# Reading a nanobody interface on a DUF2690 protein

The starting design is a 115-residue nanobody that sits against strands and loops of a DUF2690 domain-containing protein from Actinomycetes.

Target sequence: MVSLRRTAFRLFLITTTVLGSAAFTAGPANAGGCYGSSCNGRNPQGLCSADARTAKSVTTPYGVLVELRYSPSCRAAWGRILNAYTNDVVVVDSTDGRSYTATVRFGKDAFTLMVNDIDPLQAHACGGATSPDFRCTDWY

Starting nanobody: EVQLVESGGGLVQAGESLRLSCAASGSDNIADMMGWYRQPPGKQREGVAAIDIGGSASYAESVKGRFAISKANAKNTVYLQMNSLRPEDTAVYYCKVFLDLEFYWGQGTQVTVSS

Here is the predicted structure of the unmutated complex.
């Protein structure tokens, strides 16, 4: 047991580390699947959400929080809605004309697919009830 | 069912003004968001201005201080007042609305600003 462990450790470290380093050198966090335009229409969860922050926000009169989420590593943005009601919607809208919509089906939140947010492109998020409680964030 | 009617485009000299309008018909609901986009010759379509149902407006940096967006909710109509026009503002202008959980685009109206 002891000699096999020592031999296995040395061979395992050499072979696994070398093969792992060469074979598993994935691109850095930008290889998290997308950057800029390659993020268009993709789900941010598990792809760009790890470093996301709220770049802009607005609260509707009924207390629904609308956020524009932004990932610096992906250079992409999406809409998120919180404290919302069933059937409330959230939209992300880009100055390049792309937009995506999501609807709260369960719980109190939803989020959209992503848009490219590399300058000079800007995005904003809009959301709430489509029965006059609908507001947009500033552009980011 | 929903139809957008754009008007107000044309040919003007640099420094002059135009007013665009876009009326949404075919729904009893007020549009939740309305906006203007433009496509300059040989370029990608870009955003110009947007206004939400609460009347809060936002603008592209290139048009701030020169363009003003407004709306008449009772008419489901959005307007774009374009002042101090420049040759760079030459484009096909499109209205875009979010109404009945759907986005609708206008057919576009040509604005040409000669130097």
């Amino acid at each position: 047991m002891v000699s096999l462990r020592r031999t296995a450790f040395r061979l395992f470290l050499i072979t696994t580390t070398v093969l792992g380093s060469a074979a598993f050198t994935a691109g850095p966090a930008n290889a998290g699947g997308c950057y800029g335009s390659s993020c268009n229409g993709r789900n941010p969860q598990g792809l760009c959400s790890a470093d996301a922050r709220t770049a802009k926000s607005v609260t509707t009169p009924y207390g629904v929080l609308v956020e524009l989420r932004y990932s610096p590593s992906c250079r992409a943005a999406w809409g998120r809605i919180l404290n919302a009601y069933t059937n409330d919607v959230v939209v992300v809208d880009s100055t390049d004309g792309r937009s995506y919509t999501a609807t709260v089906r369960f719980g109190k939140d939803a989020f959209t697919l992503m848009v490219n947010d590399i300058d000079p492109l800007q995005a904003h998020a809009c959301g709430g009830a489509t029965s006059p409680d609908f507001r947009c964030t500033d552009w980011y | 069912e929903v139809q957008l009617v754009e008007s107000g485009g044309g040919l003007v000299q640099a420094g002059e003004s135009l007013r665009l309008s876009c009326a949404a018909s075919g729904s009893d609901n007020i549009a939740d968001m309305m906006g203007w986009y433009r496509q300059p010759p040989g370029k990608q379509r870009e955003g110009v201005a947007a206004i939400d149902i609460g009347g809060s407006a936002s603008y592209a940096e290139s048009v701030k201080g020169r363009f003003a967006i407004s709306k008449a909710n009772a008419k489901n109509t959005v307007y774009l007042q374009m002042n101090s026009l420049r040759p760079e503002d030459t484009a096909v202008y499109y209205c875009k609305v979010f109404l009945d959980l759907e986005f609708y685009w206008g057919q576009g109206t040509q604005v040409t600003v000669s130097s």

Numbering runs sequentially along each chain, not by an antibody scheme. The nanobody's CDR3 lies on the target's strands around Val91, Asp93 and Ser99. CDR1 and CDR2 meet the target between Thr130 and Trp139, and framework residues touch its Asp93, Thr95 and Gly97.

All structures and binding effects here are computed, not measured. Each round mutates the baseline, the best nanobody so far.

## Round 1

What follows from tyrosine in place of Met33 and Phe103, histidine in place of Ala50 and leucine in place of Ser58?

Prediction: Affinity is predicted to fall sharply, and no reliable pose emerges. In the baseline, Met33 rests on the target's Cys136, Ala50 grazes His124 and Trp139, and Phe103 covers Val91 and Ser99. Every replacement is larger, so crowding is plausible. The baseline stands.

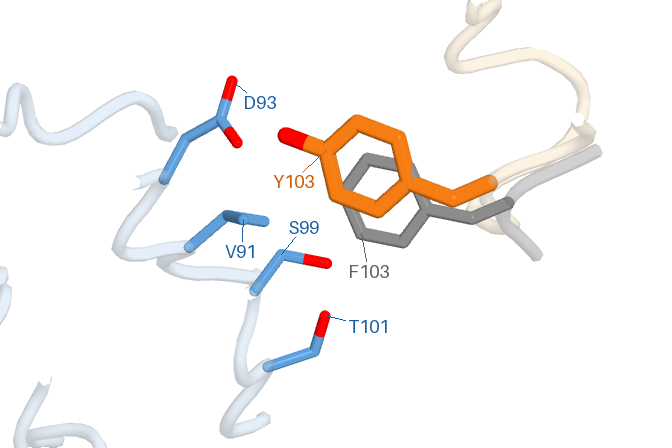
Tyrosine in place of Phe103 near the target's Val91 and Ser99, with the old side chain gray, the new one orange and target residues blue. Each close-up shows one of several predicted models, with close polar atoms joined by dashes; the text follows the consensus of the predictions, so the two can differ.

## Round 2

How does the nanobody fare with asparagine in place of Asp52, proline in place of Ile53, tyrosine in place of Gly54 and histidine in place of Lys96?

Prediction: The set is predicted to be strongly deleterious and is dropped. No dependable pose remains. Baseline Lys96 forms a salt bridge with the target's Asp93, which shorter, mostly neutral histidine would struggle to keep. Reshaping CDR2 beside the target's Phe134 and Arg135 may also contribute.

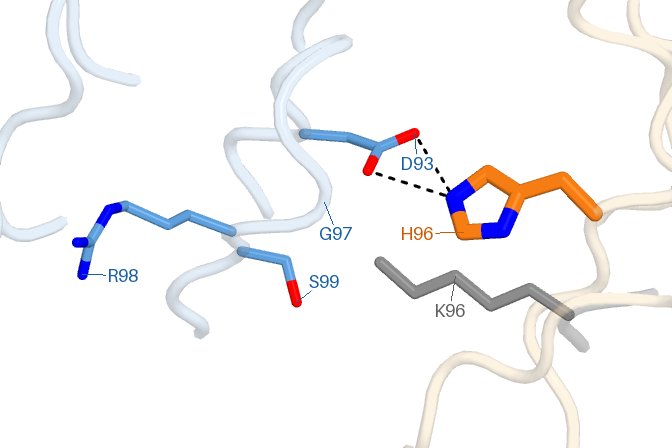
Histidine in place of Lys96 near the target's Asp93 and Ser99.

## Round 3

What happens with leucine in place of Asp32 and phenylalanine in place of Ser58?

Prediction: Predicted affinity increases, and this becomes the baseline. Leu32 keeps contact with the target's Thr130 and Phe134. Phe58 exchanges serine's hydrogen bond to the target's Trp139 for packing along Cys136 to Trp139, while the binder's Met33 gains contact with Cys126. Broader nonpolar contact may help, though neither mutation is tested alone.

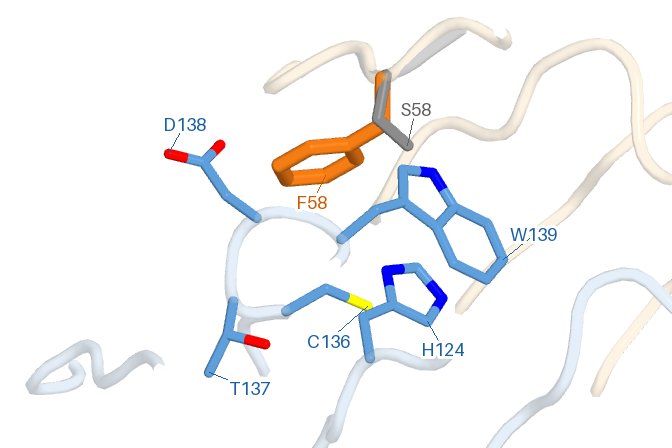
Phenylalanine in place of Ser58 beside the target's Cys136 to Trp139.

## Round 4

What is the effect of methionine in place of Phe58 and asparagine in place of Phe103?

Prediction: The pair is predicted to impair binding and is not kept. Met58 reaches the target's His124 but leaves Asp138 and Trp139. Asn103 hydrogen-bonds to the target's Ser99 but leaves Val91. The binder's Asp52 gains a salt bridge to Arg135 while losing its hydrogen bond to Cys136. The new polar contacts apparently do not offset the losses.

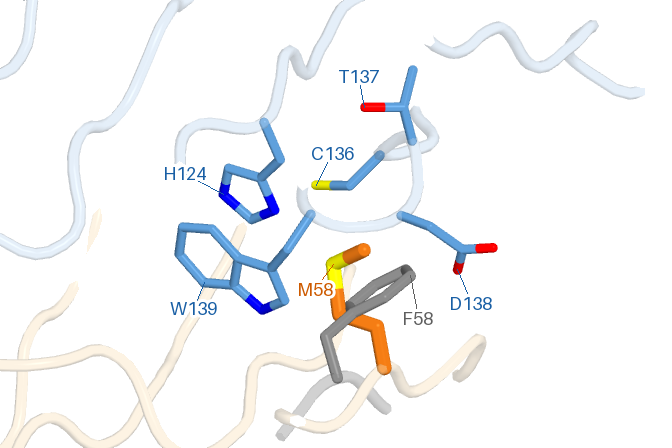
Methionine in place of Phe58 near the target's His124, Cys136 and Trp139.

## Round 5

How does binding respond to phenylalanine in place of Leu32 and valine in place of Ile53?

Prediction: Predicted affinity decreases, so the baseline holds. Both positions keep their partners and add the target's Ser131, while the binder's Met33 loses Cys126. That loss may matter, but the contacts do not clearly explain the decline.

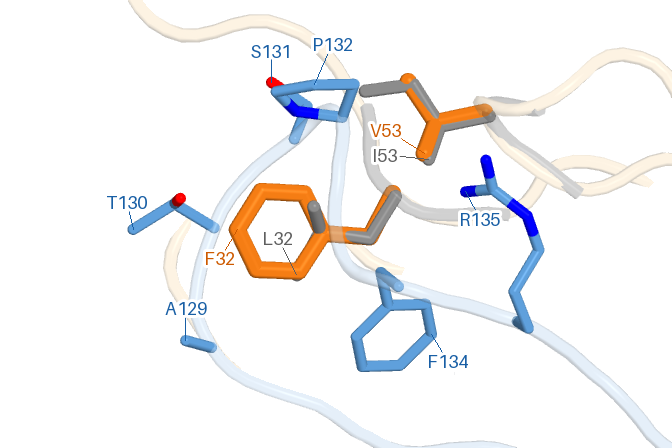
Phenylalanine in place of Leu32 and valine in place of Ile53 near the target's Thr130, Ser131 and Phe134.

## Round 6

What comes of glutamate in place of Leu32, aspartate in place of Lys96 and Phe103, and leucine in place of Phe98?

Prediction: These mutations are predicted to impair binding severely, leaving no credible pose, and are discarded. Asp96 would put a negative charge where lysine pairs with the target's Asp93, probably causing repulsion. The binder also loses the rings that cover the target's Val91.

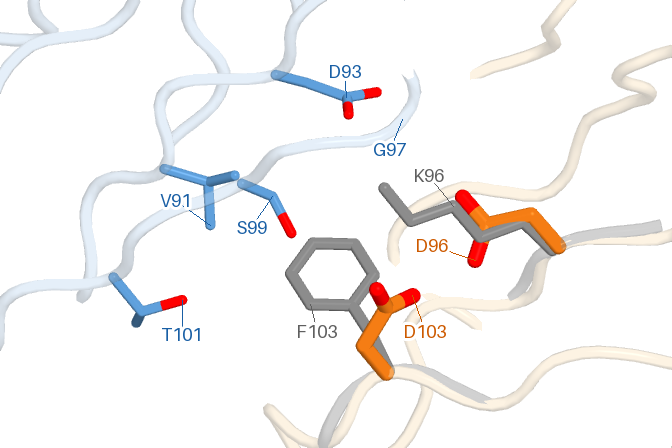
Aspartate in place of Lys96 and Phe103, overlaid on the baseline pose near the target's Val91, Asp93 and Ser99.

## Round 7

What results from glutamine in place of Asp52 and isoleucine in place of Phe98?

Prediction: A large loss of affinity is predicted, with no settled pose, and the baseline stays. Asp52 normally hydrogen-bonds to the target's Cys136 backbone, and Phe98 spans its Val91 and Phe134. Glutamine may be too long for the first role, or isoleucine too small for the second.

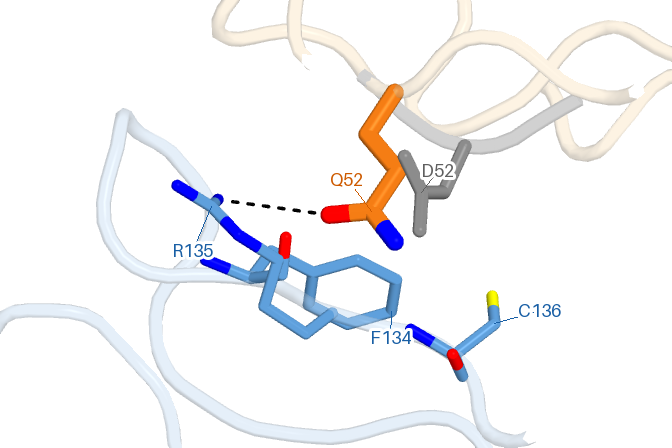
Glutamine in place of Asp52 beside the target's Arg135 and Cys136.

## Round 8

What happens with isoleucine in place of Leu32 and serine in place of Lys96?

Prediction: The pair is predicted to be highly deleterious and is set aside. The pose becomes uncertain. Serine is uncharged and probably too short to replace lysine's bonds to the target's Asp93, Gly97 and Ser99. That seems a likelier cause than the conservative change at position 32.

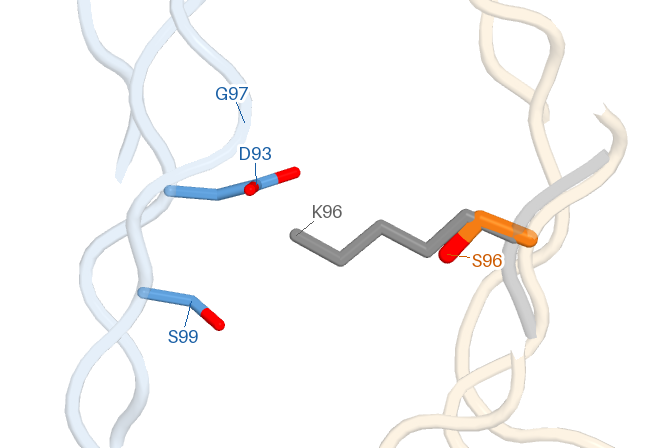
Serine in place of Lys96, overlaid on the baseline pose near the target's Asp93, Gly97 and Ser99.

## Round 9

How does the design fare with aspartate in place of Leu32, valine in place of Met33 and Leu101, and serine in place of Phe58?

Prediction: The combination is predicted to be beneficial and becomes the baseline. Val33 adds the target's Phe134 to its Cys126 and Cys136 contacts. Val101 keeps the target's Val89 but releases Thr130. Asp32 hydrogen-bonds to the target's Ser131 backbone, and Ser58 again bonds to Trp139.

Positions 32 and 58 are back to their starting residues, so the gain over the start belongs to the valines, whose separate shares are unknown. Their compactness may let the binder seat more closely.

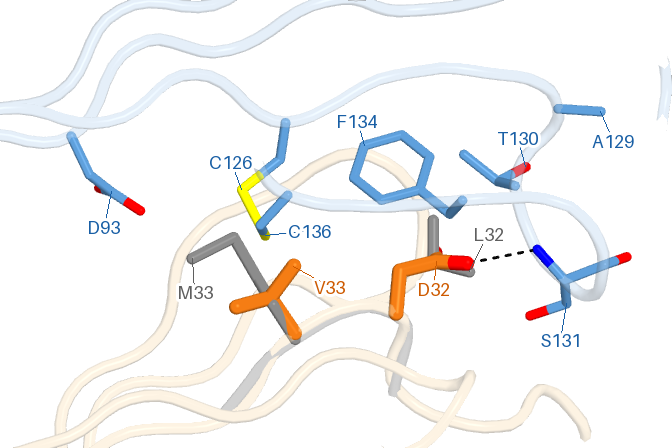
Valine in place of Met33 and aspartate in place of Leu32 near the target's Cys126, Ser131, Phe134 and Cys136.

## Round 10

What is the effect of glutamate in place of Asp52 and methionine in place of Phe103?

Prediction: Predicted affinity drops steeply, no trustworthy pose is found, and the baseline remains. Glutamate keeps the charge, but its length may spoil the hydrogen bond to the target's Cys136 backbone. Methionine removes a flat ring from the target's Val91.

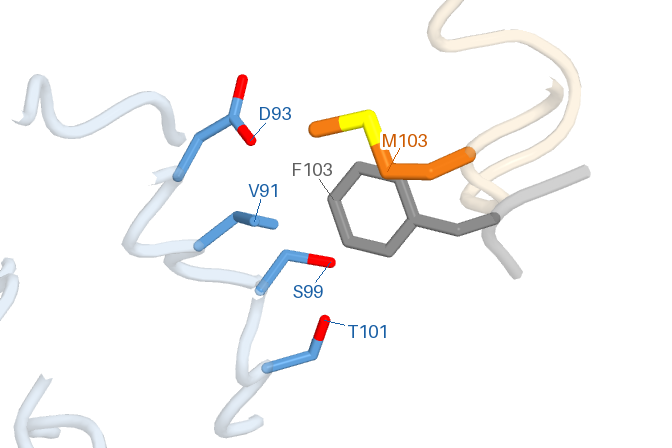
Methionine in place of Phe103 near the target's Val91 and Ser99.

## Round 11

What follows from glutamine in place of Ser58 and asparagine in place of Phe103?

Prediction: Both together are predicted to impair binding greatly, and neither is kept. Gln58 trades the hydrogen bond to the target's Trp139 for bonds to the Cys136 and Thr137 backbone. Asn103 leaves the target's Val91 and bonds to Ser99, while the binder's Lys96 loses its bonds to Gly97 and Ser99. Asparagine may be disturbing lysine's network.

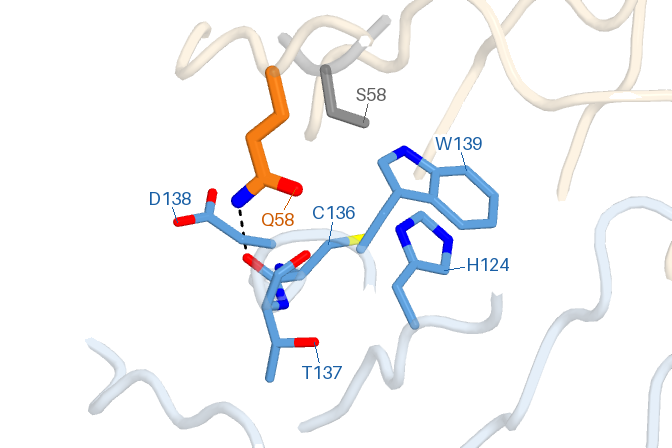
Glutamine in place of Ser58 near the target's Cys136, Thr137 and Trp139.

## Round 12

What comes of glutamate in place of Asp52, leucine in place of Ser58 and Lys96, and methionine in place of Phe98?

Prediction: The set is predicted to be strongly deleterious and is dropped. No convincing pose survives. Leucine side chains cannot form the baseline's polar bonds to the target's Asp93 and Trp139, and the changes at binder positions 52 and 98 may compound the loss.

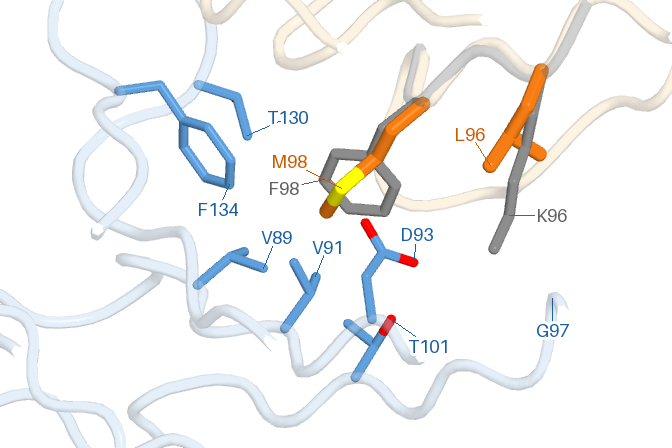
Methionine in place of Phe98 and leucine in place of Lys96, overlaid on the baseline pose near the target's Val91, Asp93 and Phe134.

## Round 13

How does binding respond to serine in place of Asn29, tyrosine in place of Lys96, tryptophan in place of Phe98 and histidine in place of Phe103?

Prediction: Predicted affinity decreases markedly, with no reliable pose, so the baseline holds. Asn29 has no lasting target contact, which points toward CDR3. There, tyrosine removes the charge facing the target's Asp93, and tryptophan may crowd its Val91 and Phe134.

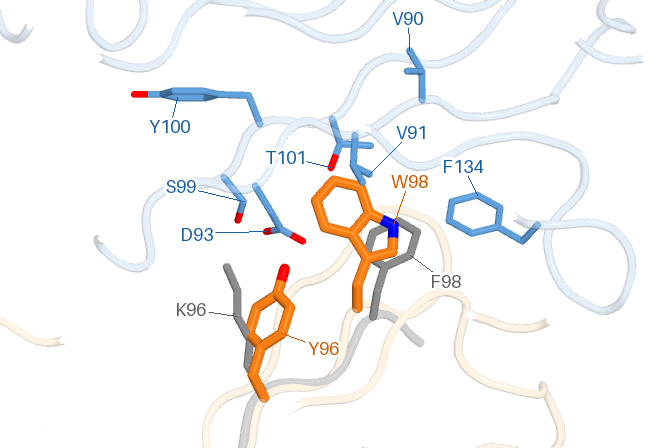
Tryptophan in place of Phe98 and tyrosine in place of Lys96, overlaid on the baseline pose near the target's Val91, Asp93 and Phe134.

## Round 14

What results from isoleucine in place of Val33 and methionine in place of Phe103?

Prediction: The pair is predicted to be deleterious and is not adopted. Ile33 keeps valine's partners, whereas Met103 touches the target's Ser99 but loses Val91, a plausible cause. Because a pose survives with Met103 here, Glu52 looks more responsible for its loss in round 10.

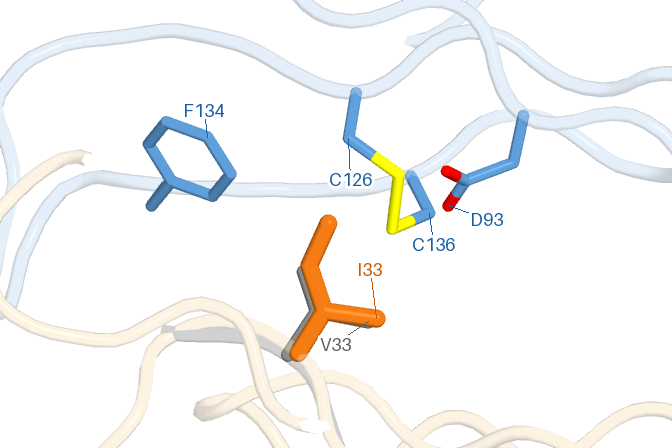
Isoleucine in place of Val33 near the target's Cys126, Phe134 and Cys136.

## Round 15

What happens with proline in place of Asp32, phenylalanine in place of Asp52, isoleucine in place of Phe98 and serine in place of Phe103?

Prediction: A severe decrease in affinity is predicted, and the baseline stays. The pose is unresolved. The new side chains cannot make the aspartates' hydrogen bonds to the target's Ser131 and Cys136, and both rings over its Val91 are gone.

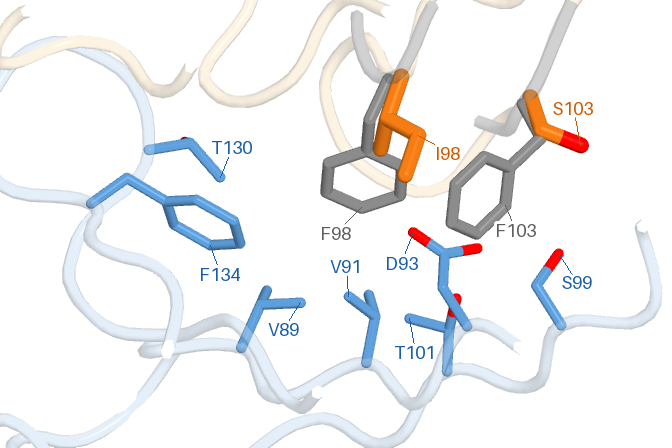
Isoleucine in place of Phe98 and serine in place of Phe103, overlaid on the baseline pose near the target's Val89, Val91 and Ser99.

## Round 16

What is the effect of serine in place of Asn29, proline in place of Ile30, leucine in place of Val101 and asparagine in place of Phe103?

Prediction: The set is predicted to impair binding heavily and is discarded. Ser29 makes no lasting contact, and Leu101 still meets the target's Val89. Pro30 touches the target's Ser131 but loses the backbone hydrogen bond. As in round 11, Asn103 abandons the target's Val91 while the binder's Lys96 loses its bonds to Gly97 and Ser99, suggesting a shared cause.

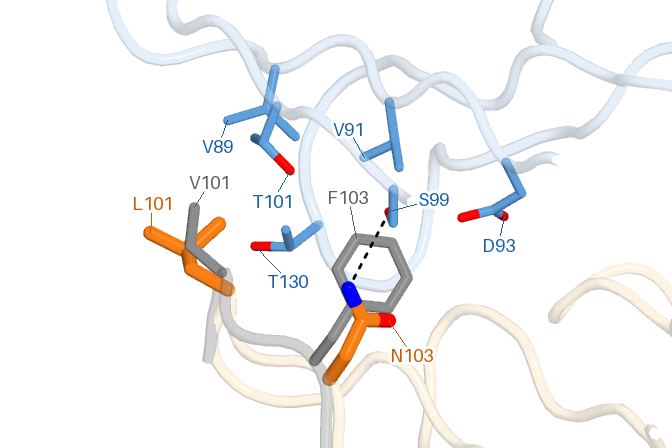
Asparagine in place of Phe103 and leucine in place of Val101 near the target's Val89, Val91 and Ser99.

## The resulting design

The best design comes from round 9 and differs from the start only by valine in place of Met33 and Leu101. It is predicted to bind far better than the start, with moderate confidence in the modelled interface.

Final nanobody: EVQLVESGGGLVQAGESLRLSCAASGSDNIADVMGWYRQPPGKQREGVAAIDIGGSASYAESVKGRFAISKANAKNTVYLQMNSLRPEDTAVYYCKVFLDVEFYWGQGTQVTVSS

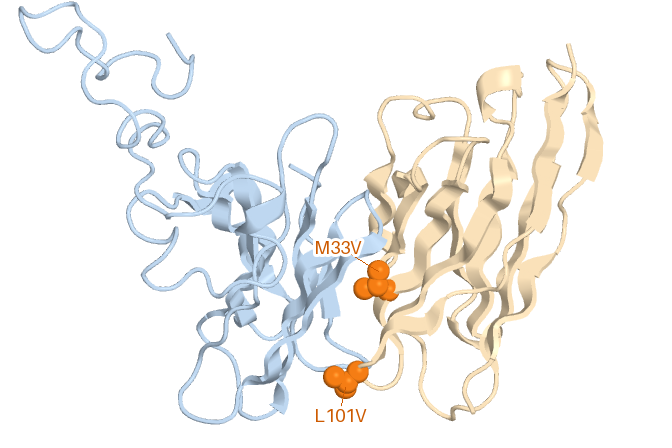
The whole final complex, with the target pale blue, the binder pale orange and side chains that differ from the start as orange spheres.

## What this target wants

The predictions favor lysine at binder position 96 facing the target's Asp93, and aspartate at 52 against its Cys136 backbone. They favor phenylalanine at 98 and 103 over the target's Val91. Every variant altering these positions fares worse, although each carries other mutations too.

Compact valines are favored together at binder position 33, against the target's Cys126, Phe134 and Cys136, and at 101, against Val89. Positions 32 and 58 appear more adaptable: aspartate with serine and leucine with phenylalanine are both tolerated.

The predictions argue against removing the positive charge at 96, lengthening the side chain at 52, or trading the ring at 103 for a polar group, even one that gains a hydrogen bond.